The target is a KARI N-terminal Rossmann domain-containing protein from Bacillales.

Target sequence: MNDKEFEQLILKCYSNKTVAILGYQDNGGQQRANFLRNHGINVVIGLRIGDENWGLAEQDGFTVLPVWEAAELSQVAQVW

Starting antibody Fv, numbered sequentially along each chain: VH: QVQLQESGPGLVKPSQTLSLTCTVSAYSISRVYIDNWIRQHPGKGLEWIGYIFNNGRTRYNPSLKSRVTISRDTSKNQFSLKLSSVTAADTAVYYCARLQNSPPKYSWGQGTTLTVSS VL: DIQMTQSPSSLSASVGDRVTITCRASQNIGSVVAWYQQKPGKVPKPLIYSYNNLYSGVPSRFSGSGSGTDFTLTISSLQPEDVATYFCHQYGQPPQTFGAGTKLELK

Structure prediction before any mutation:
């Protein structure tokens, strides 16, 4: 499976689903969240209340929720 | 931008079920949004009732226990509040509000007054 | 549940005065505080999100500060149109909660 075929499989799996990205670190959740959003996937960010990246995720245009809430509201959750 | 308008009966008798509808007009700028019901008692502050996520999942204020149901009708761009077994303590102005990202902002409806009286 | 304790409950000030209104959260909520202005018979108007970010169109005399548990709304030079009730709002952790409000009046 080449990289383009894998990317299309990922996008097909998440079509019409909400994906929670748990964590918003550089070189991790930030890149993953942007990748999914840029491909039209509904993304929510899950962080602990008081996390230093909460405001950054909001400024980047993501809806941010506490980890447990984001996980419960999504169909798929990814830890980063 | 997104505009919200509440509709409902204005007056409800004790023990009945309140039913309110919020109609959302204009397109959301966010693909992920959260629709809320919030109320304000006379001369008091605001109380969050609960919300419905754009995929239909809900979260309710524990203080209202299981008296609350929030639902969505996406074909009509509407979401609704049902509050069962109302008492005079439920008399308030009821607001619907949508939380959108970029920046995080509540867009509020105009409010509708509900009076519970025999 | 996170309680938001707002003070004072009411305040009288003169045009040009610096006004401060405070909210204390019952636990650390980082930056997840908004401030609203509400005039009689009107819906709450958002002023500030993420404790210190002004919404577009909000006059620059309004500012927010604080962190963690203690948050402050400041009006640097009170104007007559600022007479209103002000609320803080923690919007991060359900159940979302509001301060009880501060009624600001003109002397």

All structures and effects on binding here are a prediction model's estimates, not measurements.

## Design 1

Problem: On the binder's light chain (L:, with H: for heavy and no prefix for the target), L:I29 rests against I49, while L:N53 has no steady partner. What follows from I to V at position L:29 and N to F at position L:53?

Solution: A predicted loss, so the starting design remains the parent, the best so far. L:F53 meets G55 and Q59, but the shorter L:V29 only grazes I49, and heavy-chain contacts shift. Neither replacement can be blamed alone.

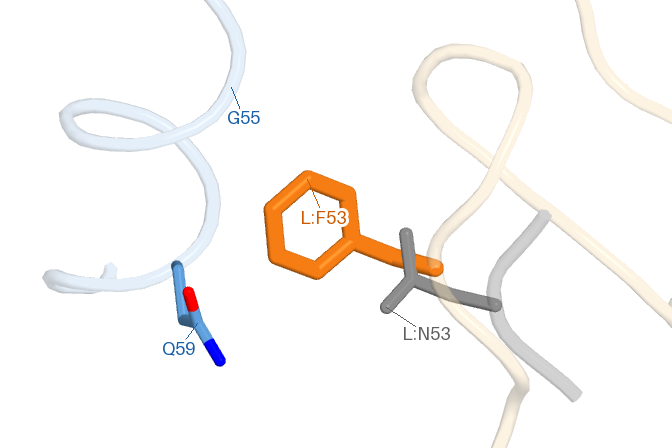
N to F at position L:53 near G55 and Q59, with the old side chain gray, the new orange and target residues blue. Throughout, dashed lines are the polar contacts of just the one model drawn; only those that persist from model to model count as bonds in the text.

## Design 2

Problem: L:G92 brushes I49, W54 and P66, and L:N53 is unengaged. What if G to V at position L:92 accompanies N to F at position L:53?

Solution: Predicted binding is about unchanged, and the parent stays. L:V92 lies against I49 and W54, and L:F53 against G55 and Q59. Lost packing at L:I29 and H:P104 may offset these additions.

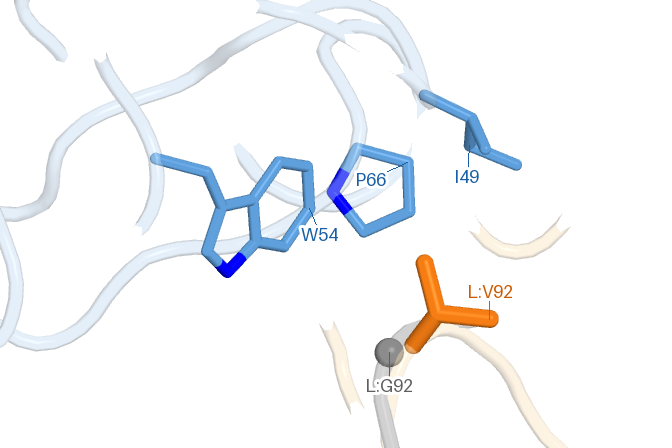
G to V at position L:92, with I49, W54 and P66.

## Design 3

Problem: H:N55 hydrogen-bonds to the L73 backbone, and L:G92 skims I49, W54 and P66. How do N to H at position H:55 and G to F at position L:92 fare?

Solution: This is expected to be a much weaker binder and is dropped. No reliable pose emerges, so crowding by the larger side chains is only a guess.

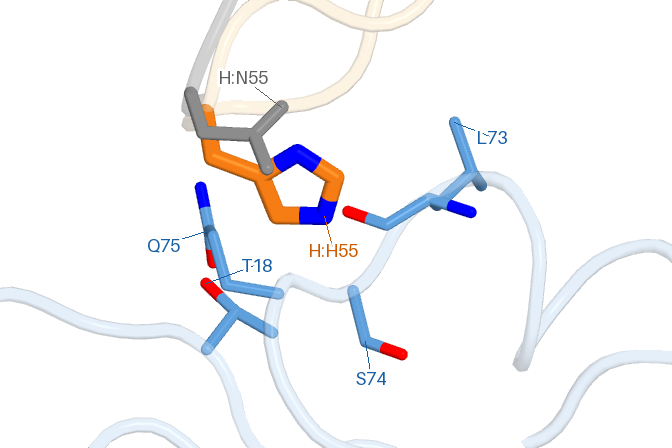
N to H at position H:55, overlaid on the parent's pose near T18 and L73.

## Design 4

Problem: H:R59 forms salt bridges with E69 and E72, while L:N28 scarcely reaches I49 and G50. What comes of R to L at position H:59 and N to W at position L:28?

Solution: A large predicted loss leaves the parent in place. The pose is uncertain, but leucine cannot pair with the acidic helix, a plausible cost. The tryptophan may also contribute.

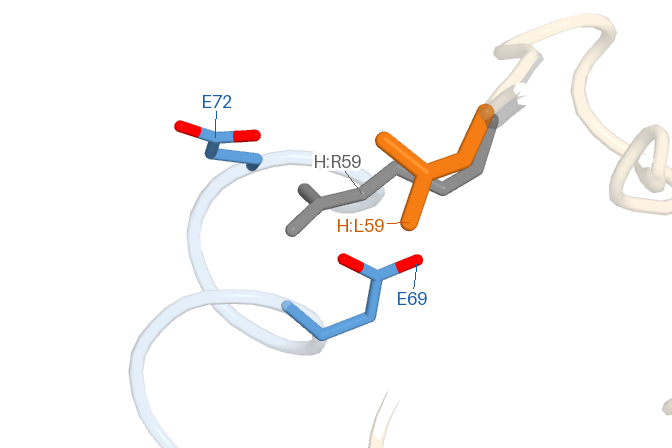
R to L at position H:59, overlaid on the parent's pose beside E69 and E72.

## Design 5

Problem: H:R59 pairs with E69 and E72, and L:I29 contacts I49. What about R to H at position H:59 with I to N at position L:29?

Solution: The parent stays, as a much weaker binder is expected. With no dependable pose, chemistry suggests two reasons: histidine is shorter than arginine and mostly uncharged, and polar asparagine is a poor partner for I49.

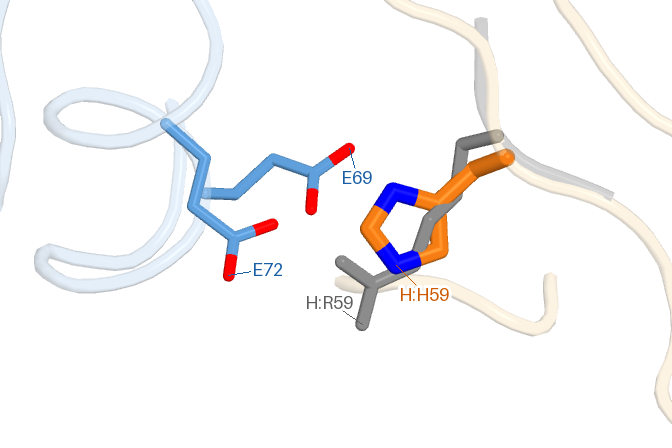
R to H at position H:59, superimposed on the parent beside E69 and E72.

## Design 6

Problem: In CDR-H2, H:Y51 hydrogen-bonds to E69, and H:F53 sits against T18 and L73. What do Y to R at position H:51 and F to W at position H:53 do?

Solution: They make little predicted difference and are not kept. H:R51 forms a salt bridge with E69, and H:W53 covers E69 and L73. Each seems to preserve its predecessor's role, one polar and one aromatic.

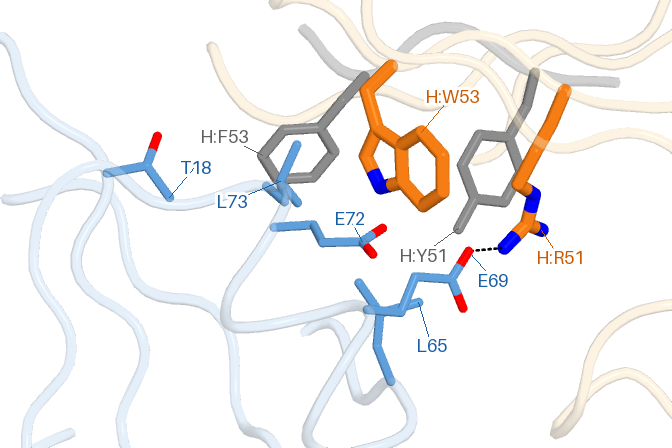
Y to R at position H:51 and F to W at position H:53, with T18, E69 and L73.

## Design 7

Problem: In CDR-L3, L:Y91 leans on E58 and hydrogen-bonds to it, while L:Q93 grazes I49 and P66. How does binding respond to Y to L at position L:91 and Q to A at position L:93?

Solution: The predicted loss is large, and both are discarded. The binder cannot be placed confidently, though leucine's inability to hydrogen-bond with E58 is a possible cause.

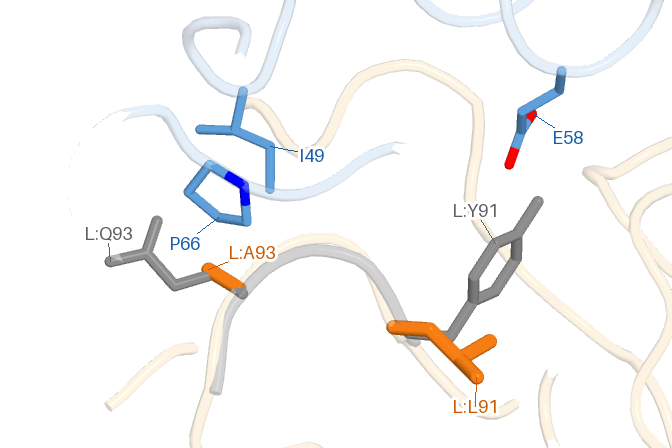
Y to L at position L:91 and Q to A at position L:93, on the parent's pose with I49, E58 and P66.

## Design 8

Problem: H:F53 contacts T18 and L73, and L:Q90 just reaches I49. What happens with F to H at position H:53 and Q to H at position L:90?

Solution: A weaker binder is expected, so the parent stands. H:H53 keeps L73 and hydrogen-bonds to E69, and L:H90 meets I49. Perhaps a more polar ring suits L73 less well, or H:N101 losing hold of G61 outweighs the additions.

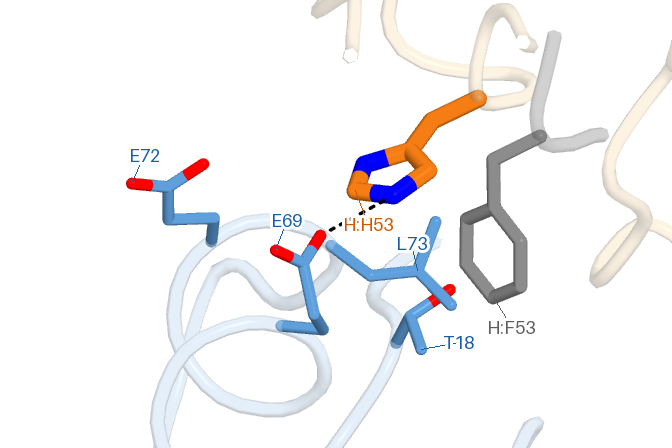
F to H at position H:53, among T18, E69, E72 and L73.

## Design 9

Problem: H:N101 nestles against G61 and F62, hydrogen-bonding to the G61 backbone, while L:G30 brushes G50. Where do N to R at position H:101 and G to L at position L:30 lead?

Solution: To a large predicted loss, and neither is retained. No trustworthy pose explains it, although both add bulk beside target loops that may lack room.

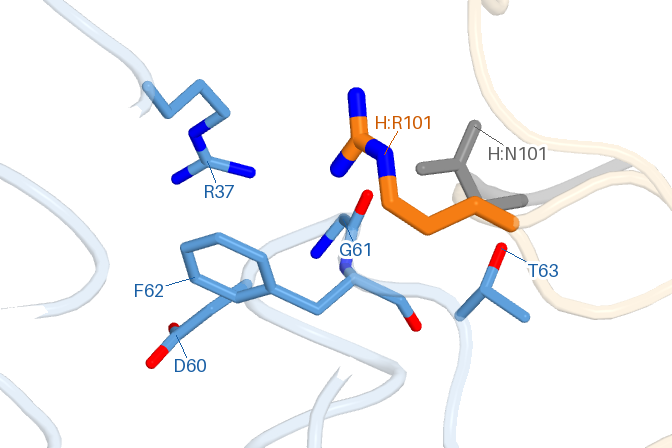
N to R at position H:101, overlaid on the parent near G61, F62 and T63.

## Design 10

Problem: H:R31 touches G40 and hydrogen-bonds to its backbone, and L:Q93 skims I49 and P66. What results from R to Y at position H:31 and Q to M at position L:93?

Solution: The design is expected to be a weaker binder and is set aside. H:Y31 lies against R37 and L:M93 against I49, but backbone hydrogen bonds to G40 and G61 disappear, as does L:I29's packing. The new contacts probably fail to compensate.

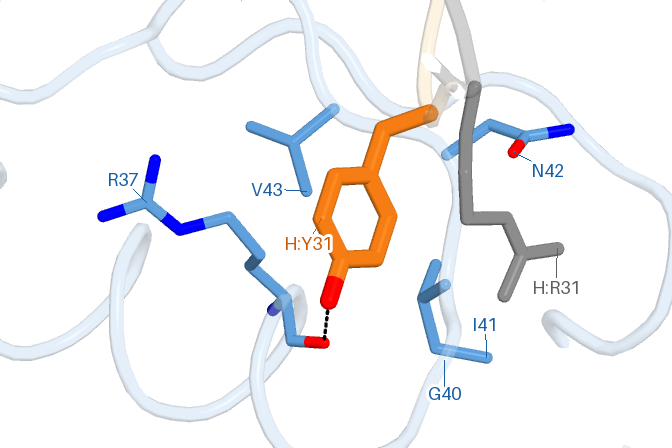
R to Y at position H:31, with R37, G40 and N42.

## Design 11

Problem: L:Y91 holds E58, and L:Q93 lightly touches I49 and P66. How do Y to R at position L:91 and Q to I at position L:93 compare with the parent?

Solution: They bring a predicted loss and are dropped. Arginine could in principle pair with E58, but the pose is unresolved. Charge may be no substitute for the fit of tyrosine's ring and hydroxyl.

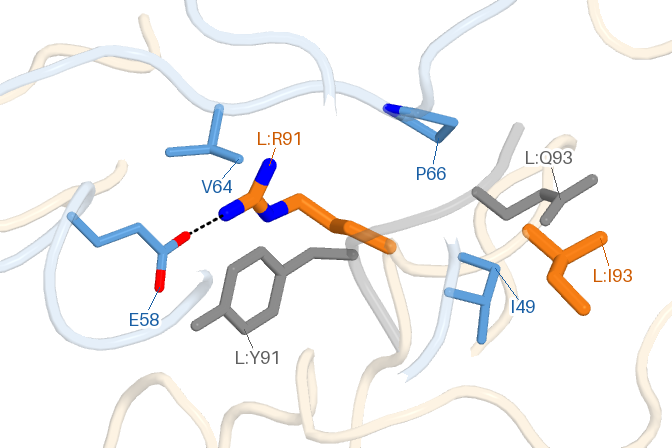
Y to R at position L:91 and Q to I at position L:93, near I49, E58 and P66.

## Design 12

Problem: H:R59 bridges to E69 and E72, while H:P104 rests on E58. What is the effect of R to F at position H:59 and P to L at position H:104?

Solution: A large predicted loss, with the parent unchanged and no reliable pose. Leucine, histidine and phenylalanine at H:59 all accompany large predicted losses, suggesting that its charge matters, though none is tested alone.

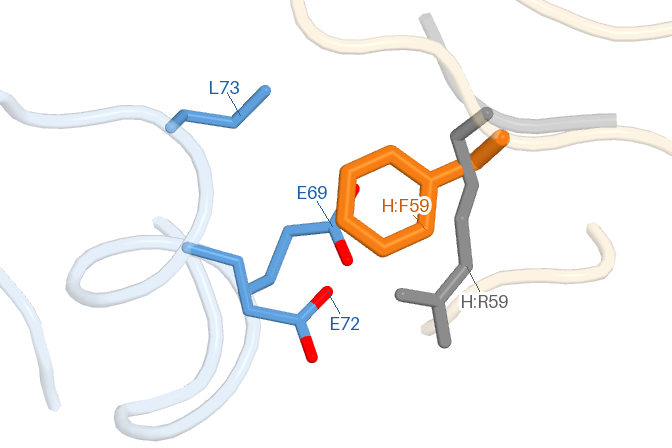
R to F at position H:59, superimposed on the parent near E69, E72 and L73.

## Design 13

Problem: H:S102 grazes G61, and L:N53 lacks a steady contact. What if S to P at position H:102 joins N to F at position L:53?

Solution: A predicted gain makes this the new parent. H:P102 settles against G61 and L:F53 against Q59, although CDR-H2 gives up some packing. Proline may stiffen CDR-H3 usefully. Since L:F53 brings no predicted gain in earlier pairings, its companion seems to matter.

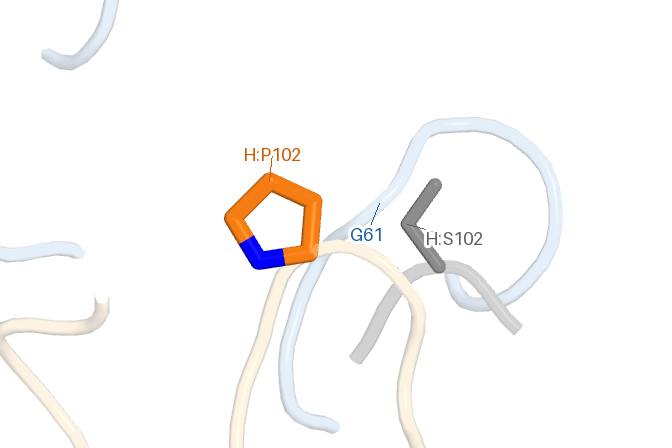
S to P at position H:102, beside G61.

## Design 14

Problem: H:L99 has no steady target partner, and L:I29 lies against I49. What comes of L to P at position H:99 with I to V at position L:29?

Solution: This is expected to be a stronger binder, and both carry forward. H:P99 remains unengaged and L:V29 only brushes I49, so direct contacts offer no explanation. Elsewhere, H:V32 and H:I34 gain contacts with T63, and H:F53 with L65, while others fade. Proline may reshape CDR-H3 and reseat the heavy chain.

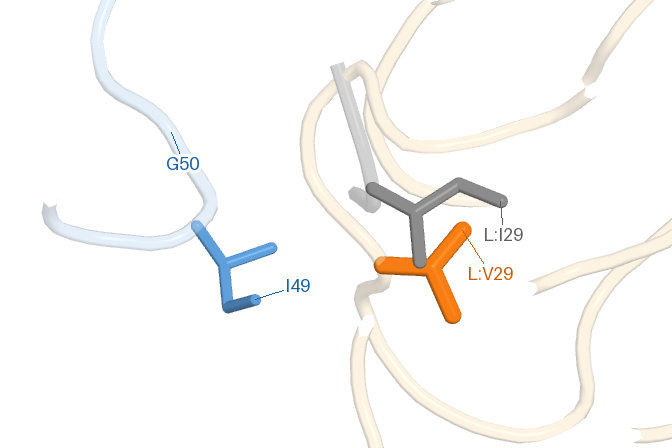
I to V at position L:29, with I49 and G50.

## Design 15

Problem: L:G30 skims I49 and G50, while L:F53 now spans G55, L56 and Q59. How do G to Y at position L:30 and F to I at position L:53 fare?

Solution: A much weaker binder is expected, so the parent is retained. L:Y30 presses on I49 and G50, but L:I53 misses L56, and L:S50 loses its hydrogen bond to the G55 backbone. A flat ring may suit this helix better, or CDR-L1 may need glycine's flexibility.

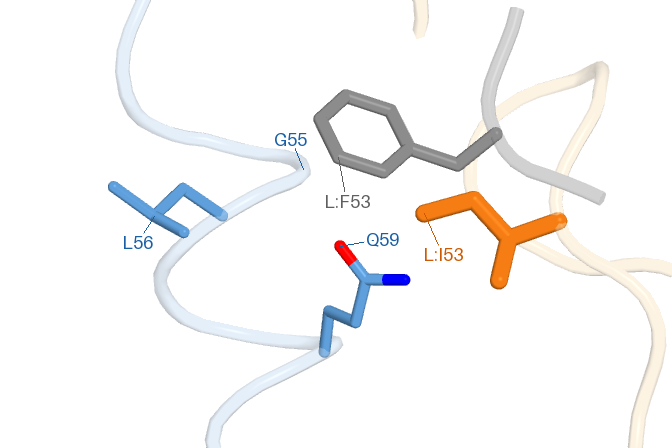
F to I at position L:53, with G55, L56 and Q59.

## Design 16

Problem: H:P104 now lacks a steady contact, and L:G92 brushes I49 and P66. What follows from P to S at position H:104 and G to V at position L:92?

Solution: Both are kept, with a predicted gain. L:V92 fits against I49, H:R31 gains a hydrogen bond to the G40 backbone, and H:S104 has no steady partner. Modest hydrophobic packing may help, but valine's earlier pairing makes no predicted difference, so serine or the altered parent may share the credit.

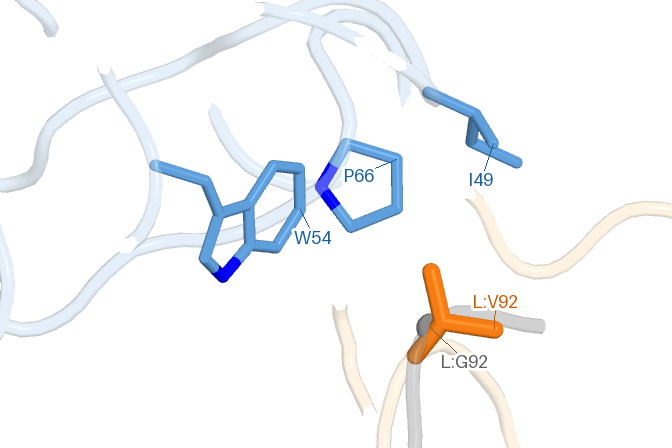
G to V at position L:92, near I49, W54 and P66.

## The resulting design

Design 16 is the best overall, with a large predicted gain over the start: VH: QVQLQESGPGLVKPSQTLSLTCTVSAYSISRVYIDNWIRQHPGKGLEWIGYIFNNGRTRYNPSLKSRVTISRDTSKNQFSLKLSSVTAADTAVYYCARPQNPPSKYSWGQGTTLTVSS VL: DIQMTQSPSSLSASVGDRVTITCRASQNVGSVVAWYQQKPGKVPKPLIYSYNFLYSGVPSRFSGSGSGTDFTLTISSLQPEDVATYFCHQYVQPPQTFGAGTKLELK

It carries the new residues H:P99, H:P102, H:S104, L:V29, L:F53 and L:V92.

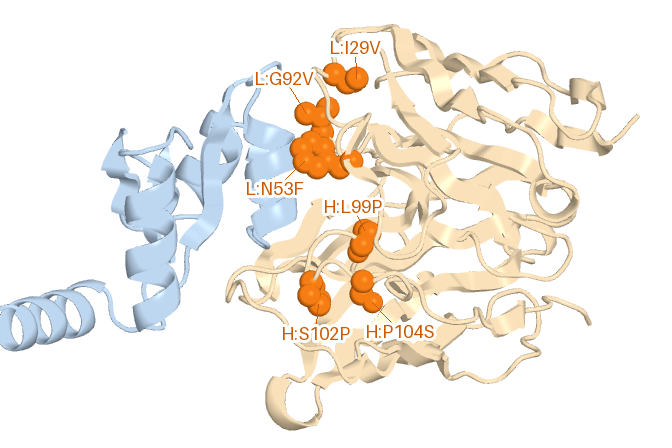
The whole final complex, target pale blue and binder pale orange, with side chains that differ from the start as orange spheres.

## What does this target want?

The predictions favor polar partners for its acidic helices: positively charged H:R59 and hydrogen-bonding H:Y51 at E69, and the ring and hydroxyl of L:Y91 at E58. Further hydrogen bonds come from H:R31 at G40 and N42, H:R57 at E72, H:N101 at T63 and L:S50 at G55.

Around these, they favor aromatic rings, with H:F53 on L65 and L73 and L:F53 across G55, L56 and Q59. Compact hydrophobic residues complete the surface: H:V32 by V43 and T63, L:V32 on W54 and L:V92 on I49. Prolines at H:99 and H:102 may help through loop shape.

The predictions argue against removing H:R59 or L:Y91, trading away the hydrogen bonds of H:R31 or H:N101, and putting bulky side chains at L:30 or L:92. Because every replacement comes paired with another, each single-position preference remains an inference.